# Reading a minibinder's interface with a Clostridium DUF2004 protein

The starting design was a 64-residue minibinder that laid its second helix against an acidic, mostly helical surface of the target, a DUF2004 domain-containing protein from Clostridium.

Target sequence: MDNKKIINFLEECDLEDVKDKSFDKSKSIFNFTYYFDDLELESASEYANDECEEEKQSESWYYDYLLPYLTDFAMDNAEDVINDCSEEMDLNYELICYEPSEDNFEHINFLVIFSKEEIENVDDIVFSVQ

Starting binder sequence: SPLSAMLNESQKIRLVGRIGRYYPYYKVAIRYAAAEYGASEEELQEALDALKEIKDELIDAVLN

Folding the sequences together gives this model.
Amino acid sequence: MDNKKIINFLEECDLEDVKDKSFDKSKSIFNFTYYFDDLELESASEYANDECEEEKQSESWYYDYLLPYLTDFAMDNAEDVINDCSEEMDLNYELICYEPSEDNFEHINFLVIFSKEEIENVDDIVFSVQ
Amino acid sequence: SPLSAMLNESQKIRLVGRIGRYYPYYKVAIRYAAAEYGASEEELQEALDALKEIKDELIDAVLN
Repeated sequence: MDNKKIINFLEECDLEDVKDKSFDKSKSIFNFTYYFDDLELESASEYANDECEEEKQSESWYYDYLLPYLTDFAMDNAEDVINDCSEEMDLNYELICYEPSEDNFEHINFLVIFSKEEIENVDDIVFSVQ
Repeated sequence: SPLSAMLNESQKIRLVGRIGRYYPYYKVAIRYAAAEYGASEEELQEALDALKEIKDELIDAVLN
């Protein structure tokens, strides 16, 4: 029941592809996806072009500038939703962002863990739901 | 600044990061608007210069 309420909240706030990954009743665990629109993608390119001294679309242009920009942009917007959800439902949370690649960066995948209690061993949880 | 006095270091880092990411976002948005409304190159450059000054002032206010 709490899991269904959480899913509805995330979907109403435009987080997409919400999938329940929970494996026990102590934690509610979900994957979801943040999709970039064209303006966001062009903004990332603008940033990378402004900041990178190497060639456009070089390895540095992607991995030192474009991909970190997109990751941080998505993390800020996704965490605004997750924080609101956690406050609404009186839960602790941990939010994990999966790394994009130069071949796959038009969206960012996330894992969120909610619990009534403090969330420990986050790395172990992330590993177990892969 | 009053803004700086209200924030802890973690909040300052996050806010500076958001300002830095929205700067290129609004540069692109301004270019789109300029093309839509037929702004001259001079008008576009004035808007971009103003945006840069605002961004620099906001970051300074957050940090100092």

At one end of the interface, the binder's Arg14, Arg18 and Arg21 faced a cluster of target aspartates. Farther along, its Tyr25, Val28 and Tyr32 gathered around the target's Leu39, while its Lys27 and Arg31 paired with the target's Glu46. All structures and outcomes here are computed predictions, not measurements. Each variant was made from the running best, initially this design, and compared with it.

## Around the target's Phe73 and Asp76

The first edit, Y22K, replaced a binder tyrosine that rested on the target's Phe73. The calculation was about indifferent, so the starting design stayed. Lys22 only grazed Phe73 and Asn77, and the binder's Arg14 and Pro24 lost some contacts, suggesting that the aromatic ring was dispensable.

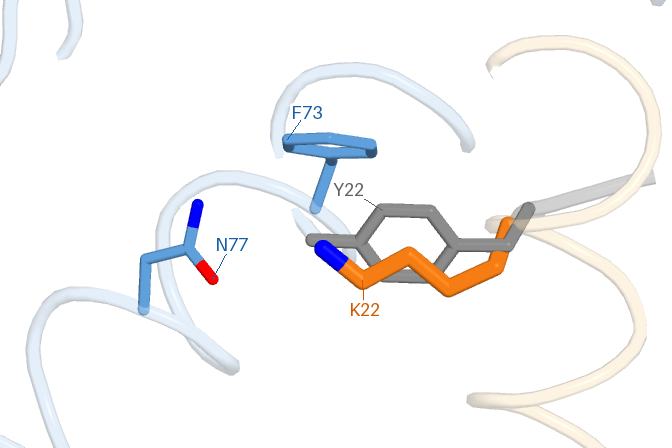
Y22K beside the target's Phe73 and Asn77, with the old side chain gray, the new one orange and target residues blue. In every panel, a dashed line is a polar contact in that particular model; the text follows the consensus of the predictions, so the two can differ.

R21D reversed the charge of Arg21, which lay against the target's Tyr69, Asp72 and Phe73 and formed salt bridges with Asp72 and Asp76. This variant was disfavored. Asp21 kept a backbone hydrogen bond to Tyr69 but put a negative charge near those aspartates, probably trading attraction for repulsion.

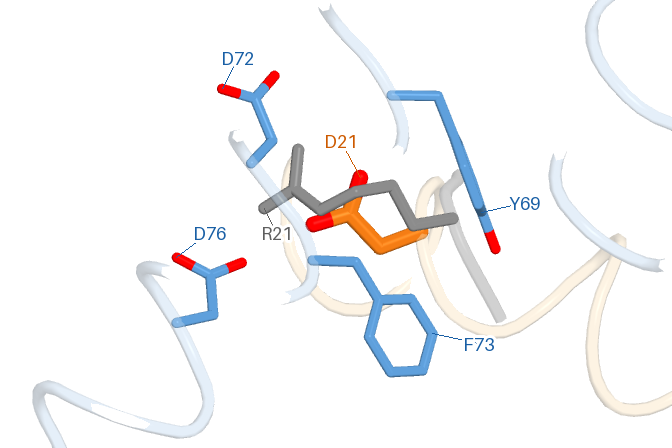
R21D among the target's Tyr69, Asp72, Phe73 and Asp76.

In R14Y, tyrosine replaced the arginine that paired with the target's Asp76 and Asp80. The calculation disfavored the edit. Tyr14 hardly reached those residues, and a neutral ring cannot form salt bridges, which likely explained the loss.

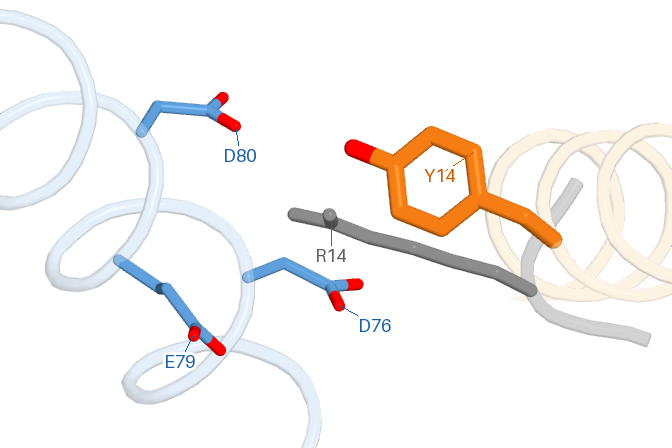
R14Y near the target's Asp76, Glu79 and Asp80.

## The middle of the binding helix

R21E/V28I put an acid in place of the arginine facing the target's Asp72 and Asp76, and enlarged the valine nestled against its Leu39, Glu42 and Glu46. The pair was strongly disfavored. No reliable placement of the binder emerged, so there were no new contacts to read. Charge repulsion was plausible, but the effects of the edits could not be separated.

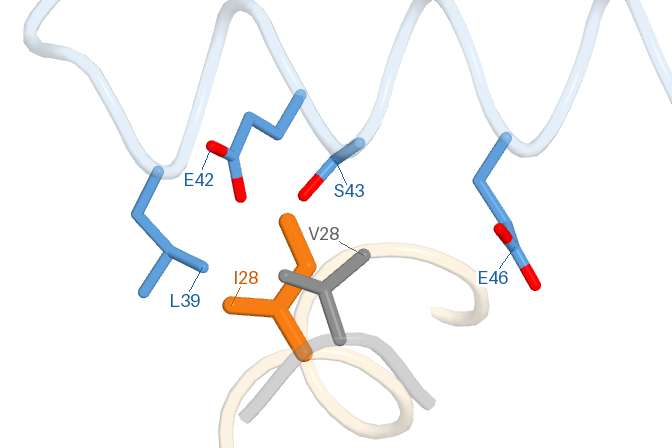
V28I by the target's Leu39, Glu42, Ser43 and Glu46, with the variant laid onto the earlier design's pose.

K27H/V28R changed the same valine along with Lys27, which formed salt bridges with the target's Glu46 and Asp50. The calculation heavily disfavored it and could not settle on a bound arrangement. Histidine is mostly uncharged at neutral pH and arginine is much longer than valine, so lost attraction, crowding or both may have contributed.

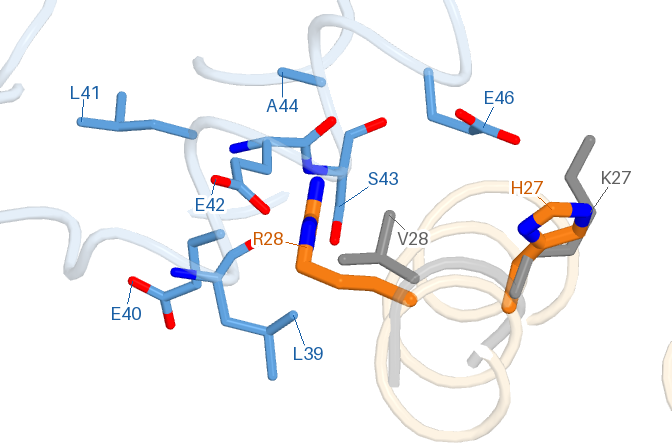
K27H/V28R laid onto the earlier design's pose, near target residues including Leu39, Glu42 and Glu46.

Next, R21A/V28K trimmed the arginine that reached the target's aspartates and put lysine at the valine's spot beside Leu39. It was strongly disfavored, and its position on the target was uncertain. The binder's net charge was unchanged, a hint that the location and shape of charged side chains mattered.

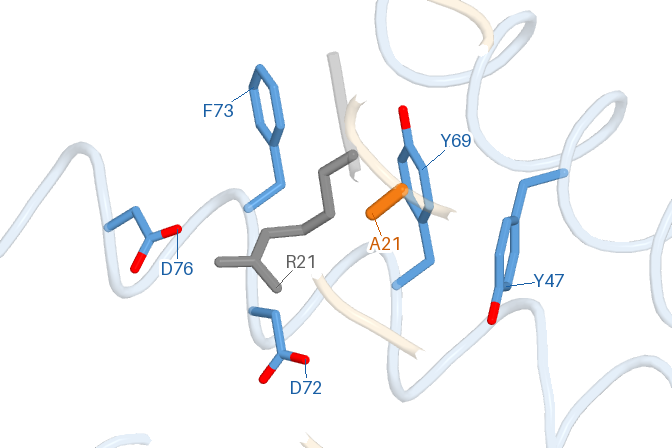
R21A with the target's Tyr47, Tyr69, Asp72, Phe73 and Asp76.

V28H altered only the valine lying against the target's Leu39, Glu42 and Glu46. The calculation disfavored it by a wide margin and gave no trustworthy complex. Histidine's larger, polar ring probably fitted poorly where a compact hydrocarbon had sat.

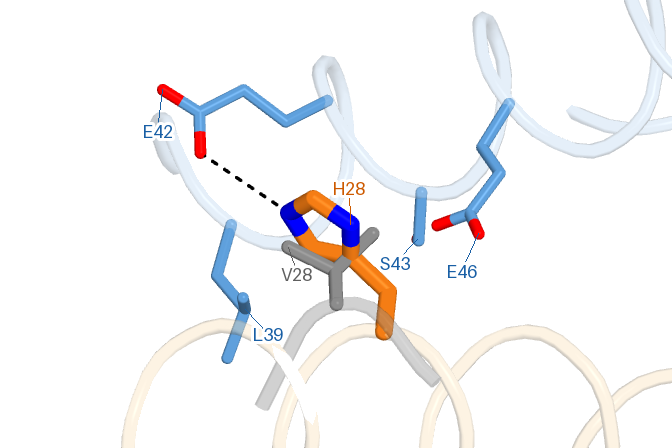
V28H facing the target's Leu39, Glu42, Ser43 and Glu46.

R21Y placed an aromatic ring where arginine had touched the target's Tyr69 and Phe73 and paired with its aspartates. This edit was strongly disfavored, with no dependable pose. A ring apparently could not substitute for a long, positive side chain, although the contacts did not explain why it fared worse than aspartate.

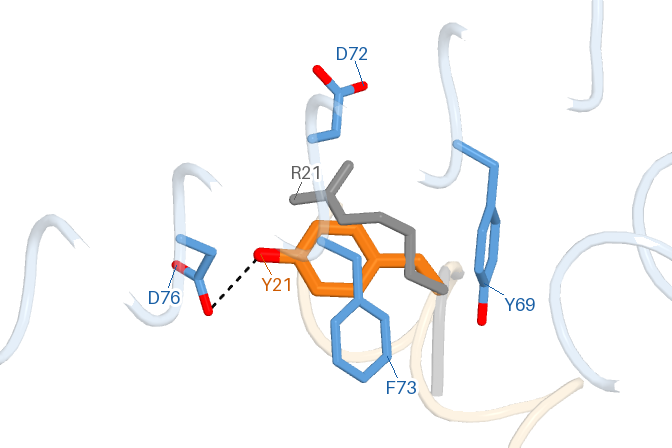
R21Y alongside the target's Tyr69, Asp72, Phe73 and Asp76.

## The binder's tyrosines and their neighbors

R21Q/Y32T neutralized that same arginine and shortened Tyr32, which leaned on the target's Leu39 and hydrogen-bonded to Glu42. The calculation sharply disfavored the combination and left the docking unresolved. Glutamine can donate hydrogen bonds but lacks arginine's charge, which may have mattered; the share due to Thr32 was unknown.

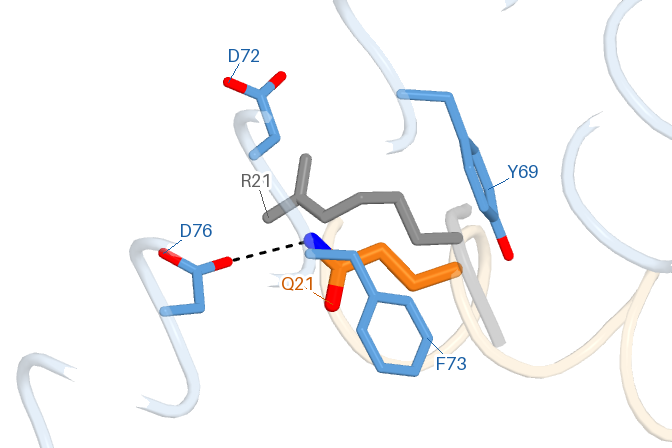
R21Q near the target's Tyr69, Asp72, Phe73 and Asp76.

Y22W/Y25Q replaced Tyr22, which touched the target's Phe73, and Tyr25, which spanned its Leu39, Glu40, Ser43 and Phe73. The variant was disfavored. Trp22 found no lasting contact and Gln25 retained only Ser43 and Phe73, though the binder's Arg18 gained a salt bridge to Asp76. Reduced cover over Leu39 was a possible cause, but neither edit was tested alone.

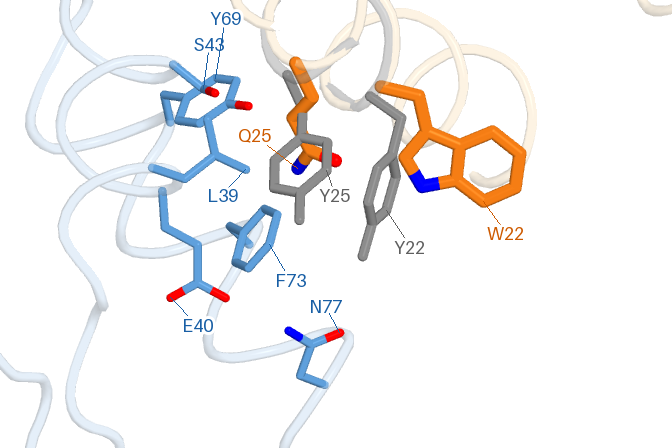
Y22W/Y25Q with target residues including Leu39, Glu40, Ser43 and Phe73.

With R21M/V28E, methionine replaced the arginine beside the target's aspartates, and glutamate replaced the valine beside its Glu42 and Glu46. The calculation strongly disfavored the result, which had no well-defined binding position. Methionine offers length without charge, while Glu28 would have faced other acids, so either edit could have hurt.

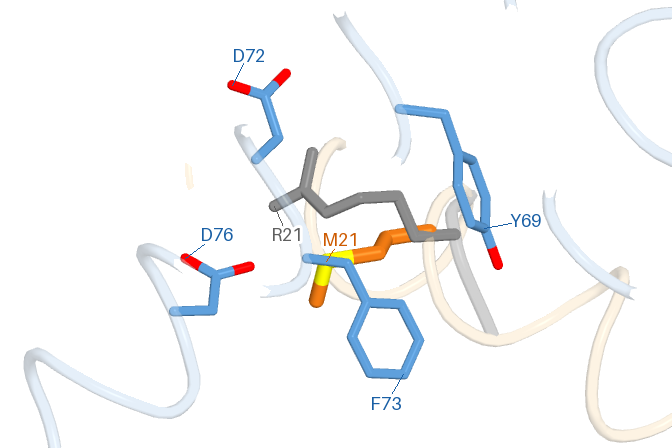
R21M by the target's Tyr69, Asp72, Phe73 and Asp76, with the variant laid onto the earlier design's pose.

R21M/V28D changed the same arginine and valine, this time presenting a shorter acid to the target's Leu39 and nearby glutamates. It too was heavily disfavored and could not be placed reliably. Shortening the acid presumably neither removed the repulsion nor made up for the missing arginine.

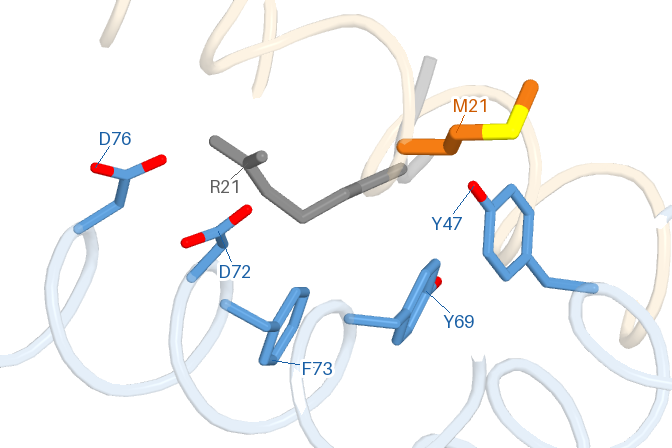
R21M among the target's Tyr47, Tyr69, Asp72, Phe73 and Asp76.

Y22M/Y32R exchanged the tyrosine on the target's Phe73 and the tyrosine on its Leu39 and Glu42. The calculation favored this variant, and both edits were carried forward in the new running best. Arg32 stayed against Leu39, formed a salt bridge with Glu42 and hydrogen-bonded to the target's backbone at Asp38, while Met22 made no consistent contact. Elsewhere, the binder's Ala29 reached Leu39 and its Arg14 lost the bridge to Asp76. Arginine's hydrocarbon stem and charged tip plausibly suited a leucine bordered by acids, though neither edit could be credited alone.

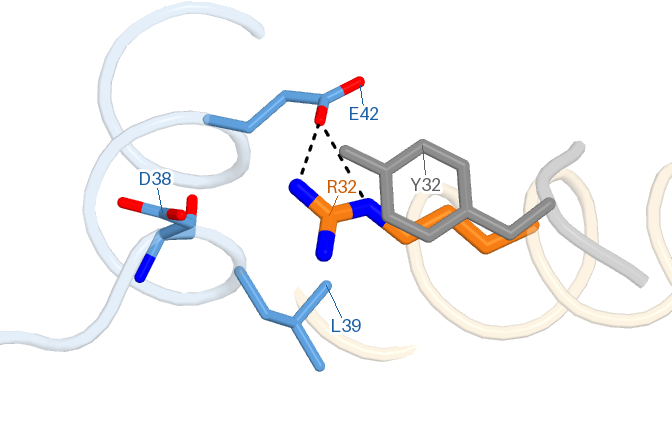
Y32R beside the target's Asp38, Leu39 and Glu42.

## From the aspartate cluster to the target's Tyr47

R18T shortened an arginine that, in the running best, formed salt bridges with the target's Asp76 and Asp80. The edit was disfavored. Thr18 merely brushed Asp76, and likely lacked both the reach and the charge to engage the cluster.

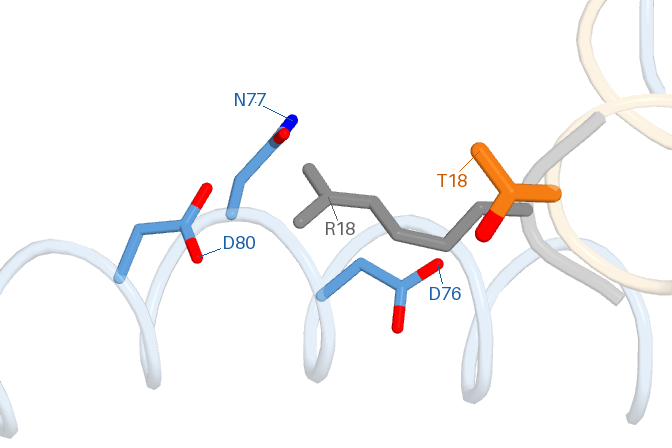
R18T near the target's Asp76, Asn77 and Asp80.

V28N put a polar amide of similar size where valine contacted the target's Leu39, Glu42, Ser43 and Glu46. The calculation strongly disfavored it. Asn28 still touched Leu39 and made hydrogen bonds to Ser43 and Glu46, but the binder's Pro24 and Tyr25 lost contacts. Burying an amide means stripping away water, a cost that the new hydrogen bonds may not have repaid.

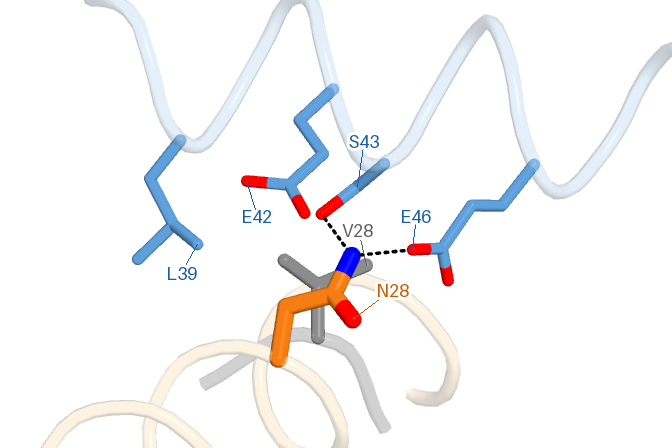
V28N facing the target's Leu39, Glu42, Ser43 and Glu46.

P24I replaced a proline that sat against the target's Glu46, Tyr47 and Tyr69. Favored by the calculation, this variant became the running best. Ile24 lay against Ser43, Glu46 and Tyr47, and the binder's Arg14 regained its bridge to Asp76, while its Tyr25 and Lys27 gave up some contacts. Isoleucine supplies a branched hydrophobic side chain and the backbone NH that proline lacks, so better packing or a more regular helix could have helped.

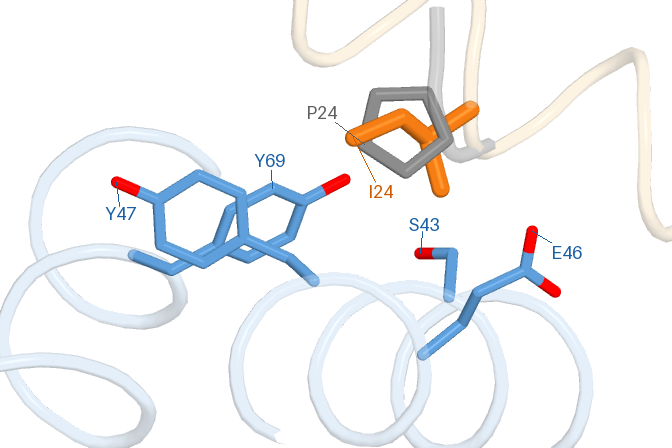
P24I with the target's Ser43, Glu46, Tyr47 and Tyr69.

R21A, now on its own, cut back the side chain that met the target's Tyr69, Asp72, Phe73 and Asp76. It was strongly disfavored, and no convincing complex was predicted. As with the other replacements here, losing arginine's combined reach and charge was the likely cause.

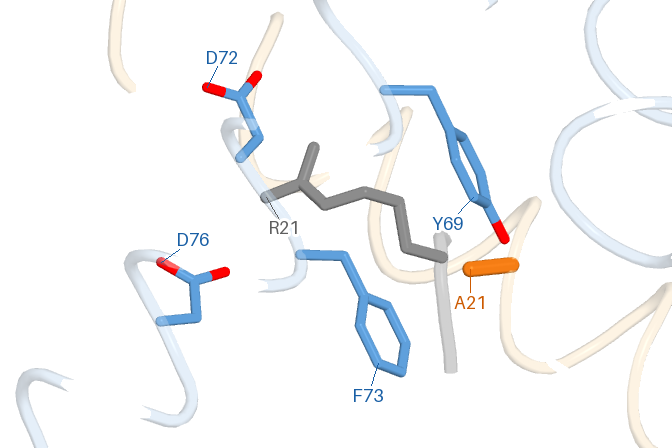
R21A beside the target's Tyr69, Asp72, Phe73 and Asp76.

## The interface as a whole

The overall best design carried Y22M/P24I/Y32R. The calculation strongly favored it over the start, and its interface was predicted with confidence. In this model, Met22 did rest on the target's Phe73, and Arg32 kept its contacts with Leu39 and Glu42 but not the hydrogen bond to Asp38.

Final binder sequence: SPLSAMLNESQKIRLVGRIGRMYIYYKVAIRRAAAEYGASEEELQEALDALKEIKDELIDAVLN

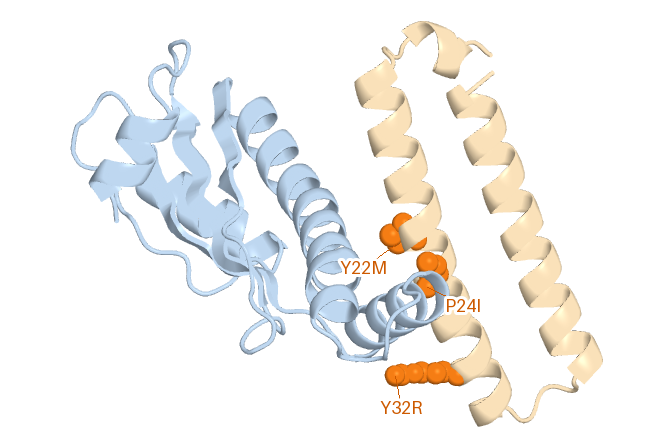
The whole final complex, with the target pale blue, the binder pale orange and side chains that differ from the start as orange spheres.

The predictions favored a helix that paired long, positive side chains with the target's acids and kept a hydrophobic center. Binder positions 14, 18 and especially 21 did best as arginine, facing the acidic stretch from Asp72 to Asp80. Position 28 did best as a compact, nonpolar valine against the target's Leu39, with isoleucine preferred to proline at 24 and tyrosine retained at 25. Arginine at 32 was favored together with methionine at 22, a position that seemed tolerant. Lys27 and Arg31 paired with the target's Glu46, though neither was tested alone.

The predictions argued against neutral or acidic replacements in the arginine cluster, and against polar residues at position 28, even one that added hydrogen bonds.